The starting design was a 94-residue minibinder that lay against an anti-sigma factor antagonist from Catellatospora, mainly through its first helix. Interfaces were generated and assessed computationally, so every structure and binding effect described here is a prediction rather than a measurement.

Target sequence: MGLTHTMTVRGDACVVRILGDVDMSTSEDVHRWLRTAVDSAQCRDVEVDLAQTAFLDSMGIRGLVRAREYATGRGVAMRCVNVQPWVRRVFEIAGVAGYLDVQ

Starting binder: SFDLDDLSEEEKIKDVASSILIDILYVIGLNANGKLDKKLFKKYVKPKIKVFKSKEELKLLKKELKKQYKIFKKKLGKDEKFEELYKFALKVIN

The two are predicted to dock like this:
């Protein structure tokens, strides 16, 4: 189960699609990809598209939280979109759904 | 950016306990077709427990894990797999 991503730039918004599950072997990559989007001069708003992410572990959550913290420090809005039902449930149970601005 | 080395002992214990429970949910998700998979537990959950080497740290972890289990269970609702893997995590700590 390999992890990849895409980034689409639409005006000053960037959509980072995560293609696969996020765990301890891949969470650093996800964090780095999101940080790169936040650092882009074109990205005033970052959407983390999790439509193709069926599962996240604790390291995946940590990666997203750290990316959100980085975005906040740079004045960039960041939200998680298209979150699948199980992942949404995990975010709610872990208490991070509000912080990650889950849509 | 934070890592475990920057946390107090209490914060580290709390972080690892929540990570264990979140990772149990992850294992359940990966194996949604029904059967308990101890191999996935050993791959994704057991290493979090093995962060701690001393009996005192493991005692603190066990106490915190029980506390957070009650919170997670309340939010999750009844789930036999979650309870079974939680109990297995307690056995690994002992």
């Amino acid at each position: 189960m390999g992890l990849t991503h895409t980034m689409t730039v639409r005006g000053d918004a960037c959509v980072v699609r995560i293609l696969g599950d996020v765990d301890m072997s891949t969470s650093e990559d996800v964090h780095r990809w999101l940080r790169t989007a936040v650092d882009s001069a074109q990205c005033r708003d970052v959407e983390v598209d999790l439509a193709q992410t069926a599962f996240l572990d604790s390291m995946g959550i940590r990666g997203l939280v750290r990316a959100r913290e980085y975005a906040t420090g740079r004045g960039v809005a960041m939200r998680c979109v298209n979150v699948q039902p199980w992942v949404r449930r995990v975010f709610e149970i872990a208490g991070v759904a509000g912080y990650l601005d889950v849509q | 950016s934070f890592d475990l080395d920057d946390l107090s002992e209490e914060e580290k214990i709390k972080d690892v306990a929540s990570s264990i429970l979140i990772d149990i949910l992850y294992v359940i998700g990966l194996n949604a077709n029904g059967k308990l998979d101890k191999k996935l537990f050993k791959k994704y959950v057991k290493p979090k427990i093995k962060v701690f080497k001393s009996k005192e740290e493991l005692k603190l972890l066990k106490k915190e894990l029980k506390k957070q289990y009650k919170i997670f269970k309340k939010k999750l609702g009844k789930d036999e797999k979650f309870e079974e893997l939680y109990k297995f995590a307690l056995k690994v700590i002992n």

Along binder helix 1, I22 rested against target D57, S58, I61 and A94, and L25 against target W86 and I93. Binder Y26 and L30 met the target loop around F55, while binder D15 formed a salt bridge with target R62 and binder D23 hydrogen-bonded to target S58. From binder helix 3, F72, K75 and L76 gathered around target I93.

## Mutant 1: L76D

Carrying L76D, the binder was predicted to bind far worse than its parent, the best design so far. The leucine had rested on target I93, and with aspartate no reliable bound arrangement emerged. A charge beside that hydrophobic side chain was probably costly.

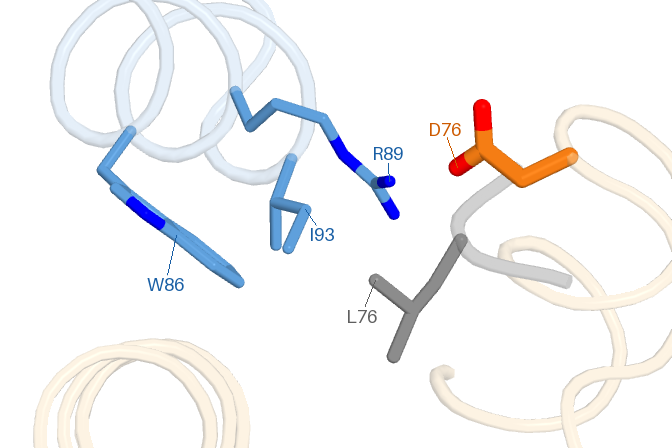
L76D near target W86, R89 and I93, with the old side chain gray, the new one orange and target residues blue. These views use one predicted model apiece and draw its polar contacts as dashes; the text follows the consensus of the predictions, so the two can differ.

## Mutant 2: S1W

With S1W, the complex was expected to form about as readily as before. The N-terminal serine had no lasting target contact, and even the much larger tryptophan only grazed target M24. The parent stayed unchanged.

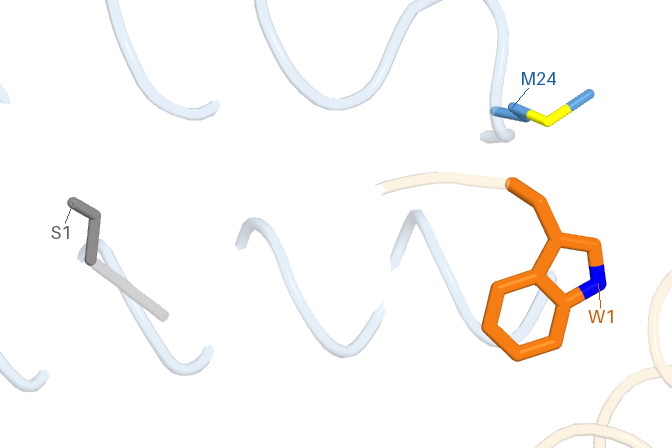
S1W near target M24, with the old binder laid onto the new pose.

## Mutant 3: D15E/N94D

The D15E/N94D mutant had a predicted affinity similar to the parent's and was not kept. Binder D15's salt bridge to target R62 dwindled to a glancing contact, while position 94 engaged the target in neither form. Elsewhere, binder Y44 gained a hydrogen bond to target D23.

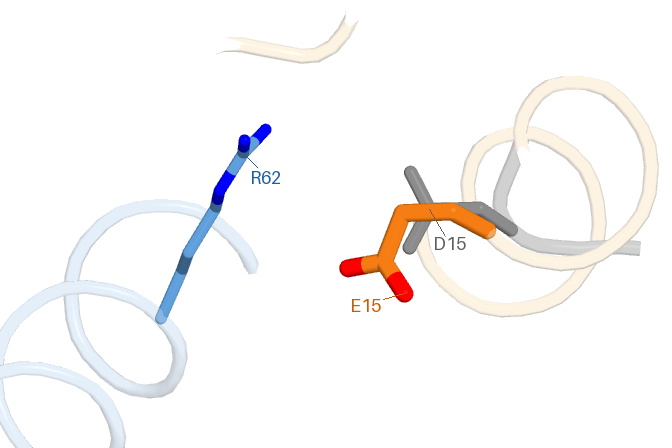
D15E beside target R62.

## Mutant 4: F72Q

The binding prediction for F72Q was a loss. Glutamine still lay against target I93, but binder K75 and L76 lost their contacts with that residue. Although helix 1 gained some packing, the aromatic ring may have been needed to seat helix 3.

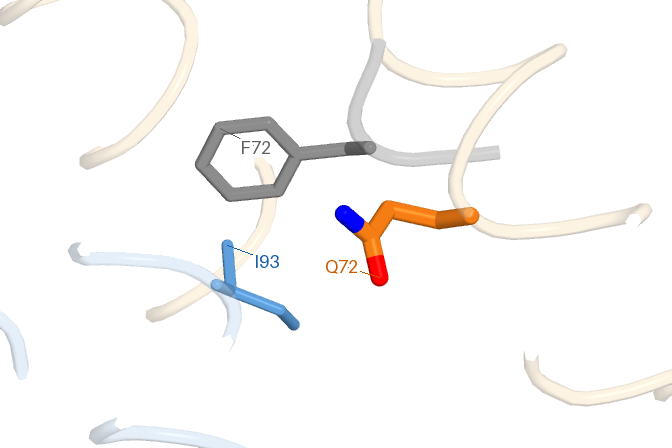
F72Q beside target I93.

## Mutant 5: K48H

For K48H, predicted affinity went up. The helix 2 lysine had only brushed target S58 and M59, whereas histidine hydrogen-bonded to S58. Its shorter, less flexible side chain plausibly suited that hydroxyl, though new packing of binder F2 against target R62 and R66 may also have helped. This mutant became the parent.

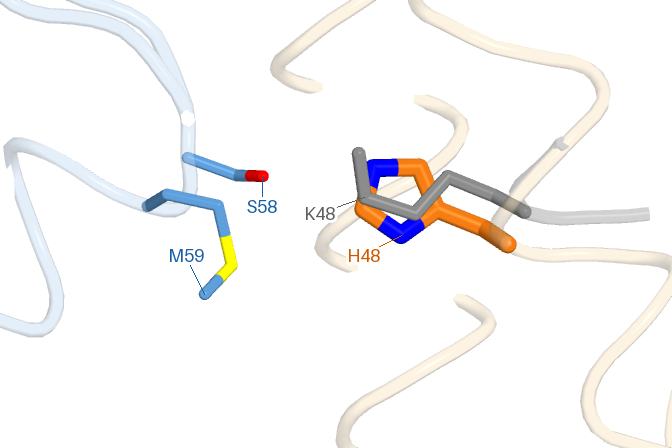
K48H beside target S58 and M59.

## Mutant 6: G29I

Introducing G29I weakened predicted binding. Isoleucine pressed against target F55 and W86, which the helix 1 glycine had scarcely reached. However, binder L25 lost its hold on target W86, and binder Y26 left target L56, suggesting that the added bulk displaced useful neighbours.

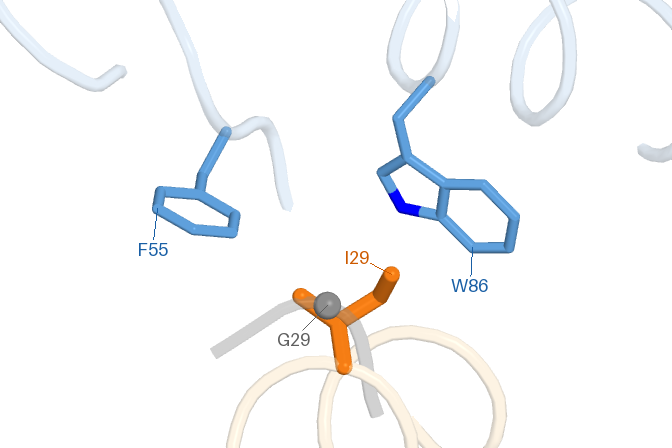
G29I with target F55 and W86.

## Mutant 7: D15E

With D15E as its only new substitution, the binder was predicted to bind like the parent. This time glutamate preserved the salt bridge to target R62 and also lay against that arginine. Either acid apparently served, and aspartate was retained.

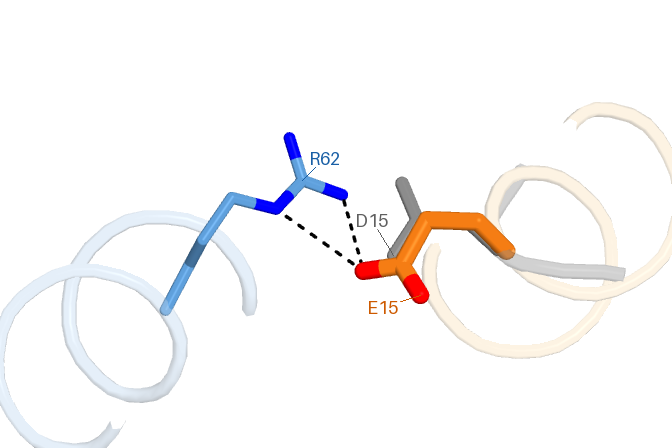
D15E with target R62.

## Mutant 8: F2Q/L25K

After F2Q/L25K, the complex was expected to form far less readily. Binder F2 had contacted target R62 and R66, and binder L25 had nestled among target W86, V90 and I93. The mutant could not be placed with confidence. Burying lysine in that hydrophobic patch was a likely penalty, but neither substitution was tested alone.

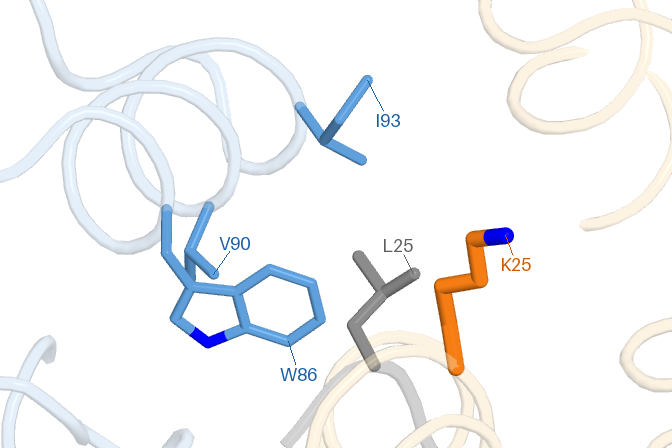
L25K with target W86, V90 and I93.

## Mutant 9: Y26F/L76K

The Y26F/L76K mutant had far lower predicted affinity than the parent. Phenylalanine kept the tyrosine's contacts with target F55, L56 and D57 and added W86 and V90, while binder L25 lost its packing against target W86. Lysine, like the leucine before it, touched target I93. A penalty for charge there would agree with L76D, although the two substitutions' effects could not be separated.

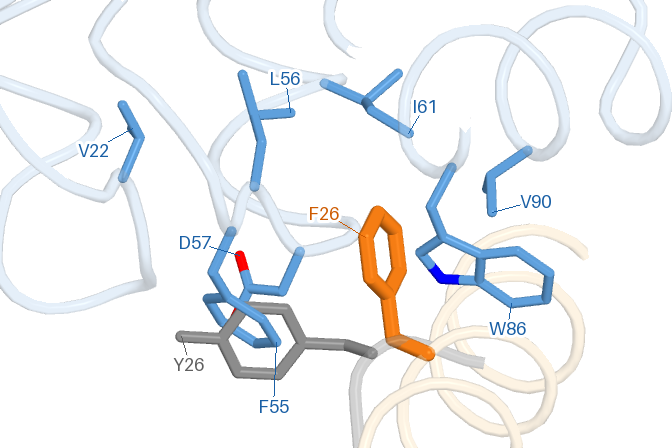
Y26F among target residues including F55, L56, D57, W86 and V90.

## Mutant 10: L30K/P47F

For L30K/P47F, the binding prediction was a gain. Lysine preserved the leucine's contact with target F55 and added a salt bridge to target D21, as its long hydrocarbon stem and charged tip allow. On helix 2, phenylalanine reached target M24 and M59, where proline had made no steady contact. Binder Y44 also shifted from target D23 to D57. Either substitution could have supplied the benefit, and both joined K48H in the new parent.

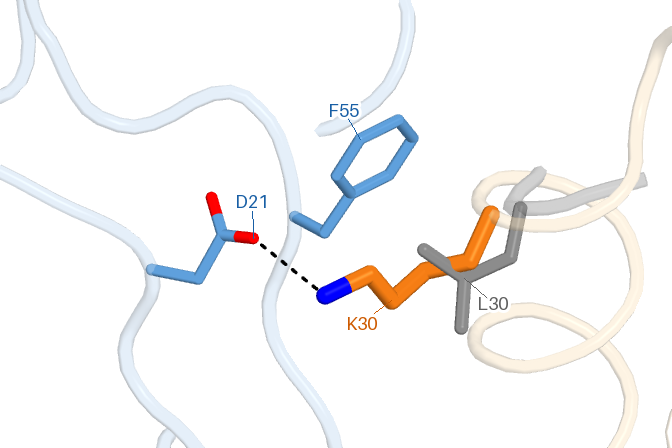
L30K with target D21 and F55.

## Mutant 11: Y44M

With Y44M, computed affinity stayed about level. Methionine still touched target D57 but gave up the tyrosine's hydrogen bond to it and its packing against target M24. Those contacts were perhaps dispensable, or offset by binder H48 reaching target M59. Tyrosine was retained.

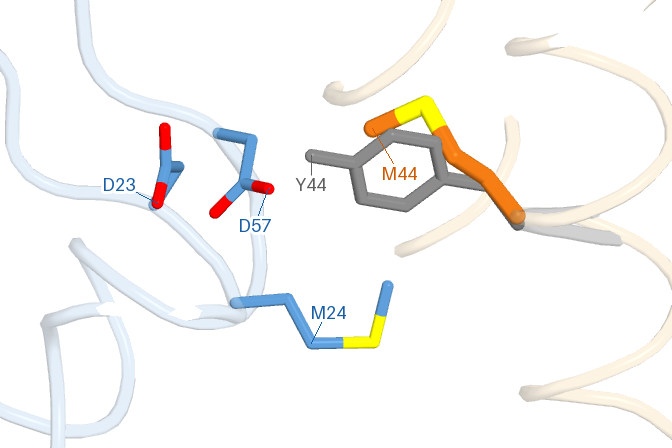
Y44M near target D23, M24 and D57.

## Mutant 12: Y26E/G29W

When Y26E/G29W was introduced, predicted binding weakened sharply. Glutamate lost the tyrosine's hydrogen bond to target D23 and its contact with target L56, and placed a negative charge near target D57. Tryptophan lay against target F55 and W86, much as isoleucine had, and binder K30 lost its salt bridge. Repulsion and crowding were both plausible causes.

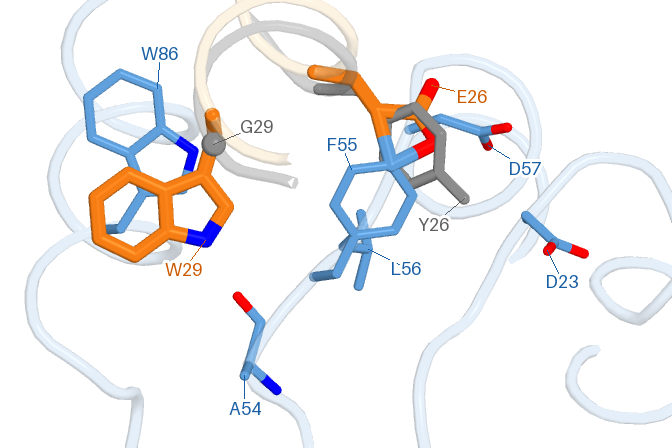
Y26E/G29W among target residues including D23, F55, L56, D57 and W86.

## Mutant 13: D23H

Carrying D23H, the binder was modelled as binding far worse than the parent. Its aspartate had hydrogen-bonded to both the backbone and side chain of target S58, despite sitting near the like charge of target D57. Histidine instead met target F55, the pose shifted, and binder I22 and L25 lost some hydrophobic contacts. The aspartate's hydrogen bonds probably held helix 1 in position, outweighing any repulsion.

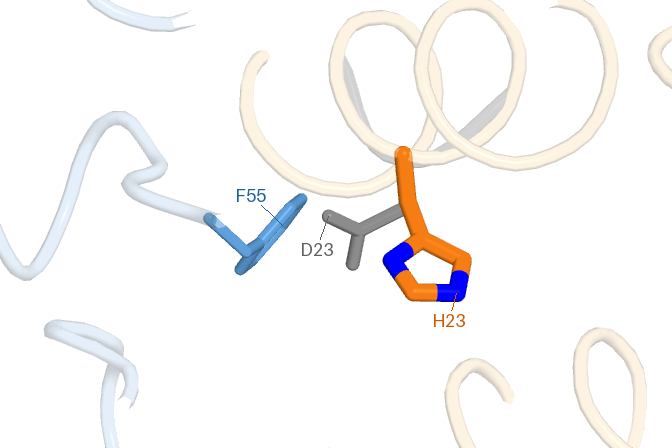
Binder D23H near target F55, with the old binder laid onto the new pose.

## Mutant 14: K43R/F47L

With K43R/F47L, the complex was predicted to form about as readily as the parent's. Arginine skimmed target M24, where lysine had made no steady contact. Leucine also only skimmed it, giving up the phenylalanine's packing against target M24 and M59. That packing therefore seemed inessential, at least alongside arginine. Neither substitution was kept.

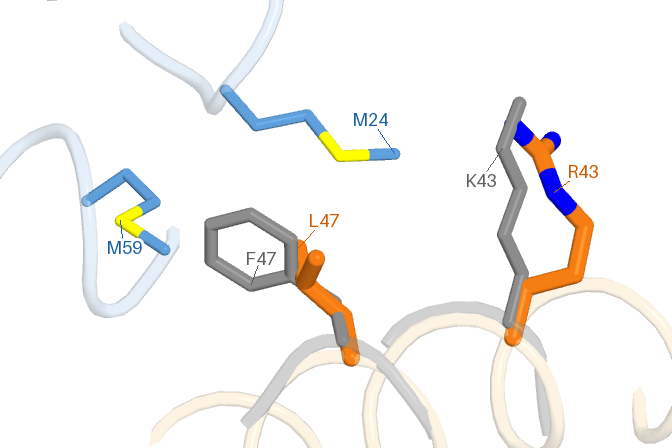
K43R/F47L near target M24 and M59.

## Mutant 15: K43Y

The K43Y mutant was similar to the parent in predicted affinity and was not carried forward. Unlike lysine, tyrosine settled against target M24, but the added contact brought no evident benefit.

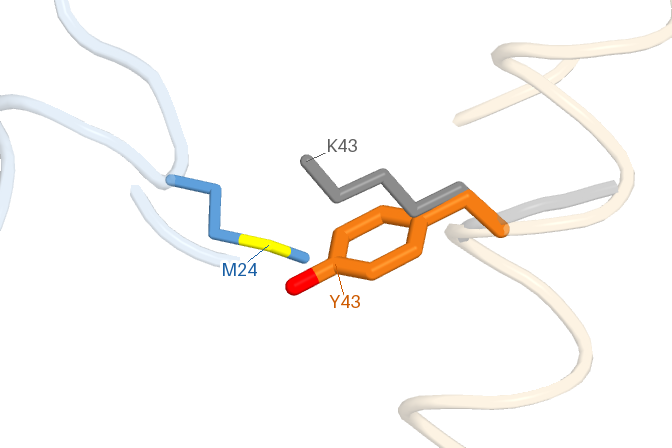
K43Y beside target M24.

## Mutant 16: K75R

The binding prediction for K75R was essentially no change. Arginine reproduced the lysine's hydrogen bonds to target R89 and I93 and its packing against I93, as a similarly long, basic residue might. Some packing changed elsewhere, and lysine was retained.

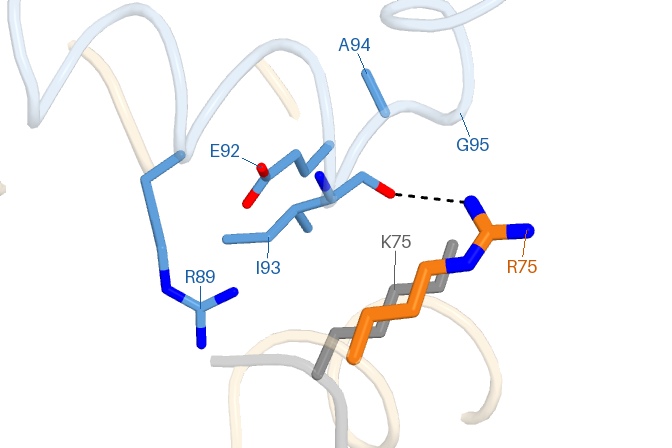
K75R with target R89, E92, I93, A94 and G95.

## Mutant 17: S1N

For S1N, computed affinity remained roughly flat. Serine had only grazed target R66 and asparagine found no steady partner, so little was at stake. The parent stood.

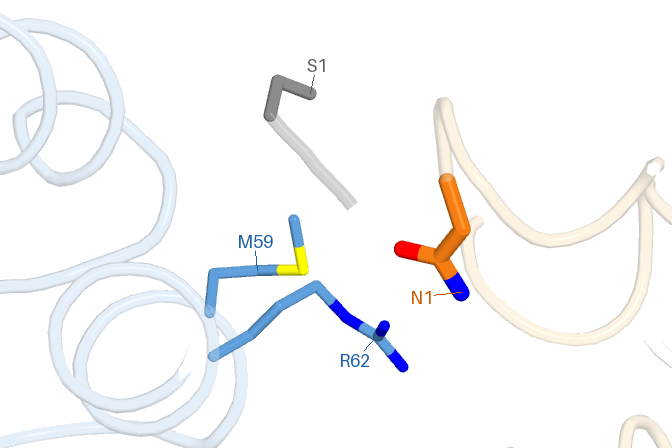
S1N near target M59 and R62, with the old binder laid onto the new pose.

## The resulting design and the target's preferences

The best design overall was mutant 10, which differed from the start by L30K/P47F/K48H. It was predicted to bind far better than the starting design, and its interface was modelled with confidence.

Final binder: SFDLDDLSEEEKIKDVASSILIDILYVIGKNANGKLDKKLFKKYVKFHIKVFKSKEELKLLKKELKKQYKIFKKKLGKDEKFEELYKFALKVIN

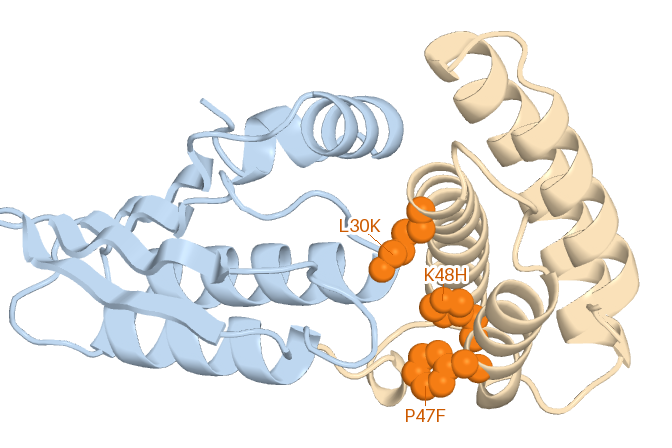
The whole final complex, with the target pale blue, the binder pale orange and side chains that differ from the start as orange spheres.

The predictions favored an interface built on binder helix 1. Hydrophobic I22 and L25 covered the target surface formed by I61, W86, V90, I93 and A94, an aspartate at binder position 23 hydrogen-bonded to target S58, and binder Y26 lay along target F55 to D57. On binder helix 3, they favored hydrophobic F72 and L76 around target I93. Either acid served at binder position 15, and either lysine or arginine at 75.

Around this core, the predictions favored histidine at binder position 48 and the combination of lysine at 30 with phenylalanine at 47, whose separate contributions remained unresolved. Binder positions 1, 43 and 44 tolerated the substitutions tried without improving.

They argued against histidine at binder position 23, glutamine at 72, charge at 76 and bulk in place of G29. Charge at binder positions 25 and 26 also looked unfavorable, although that evidence came only from double substitutions.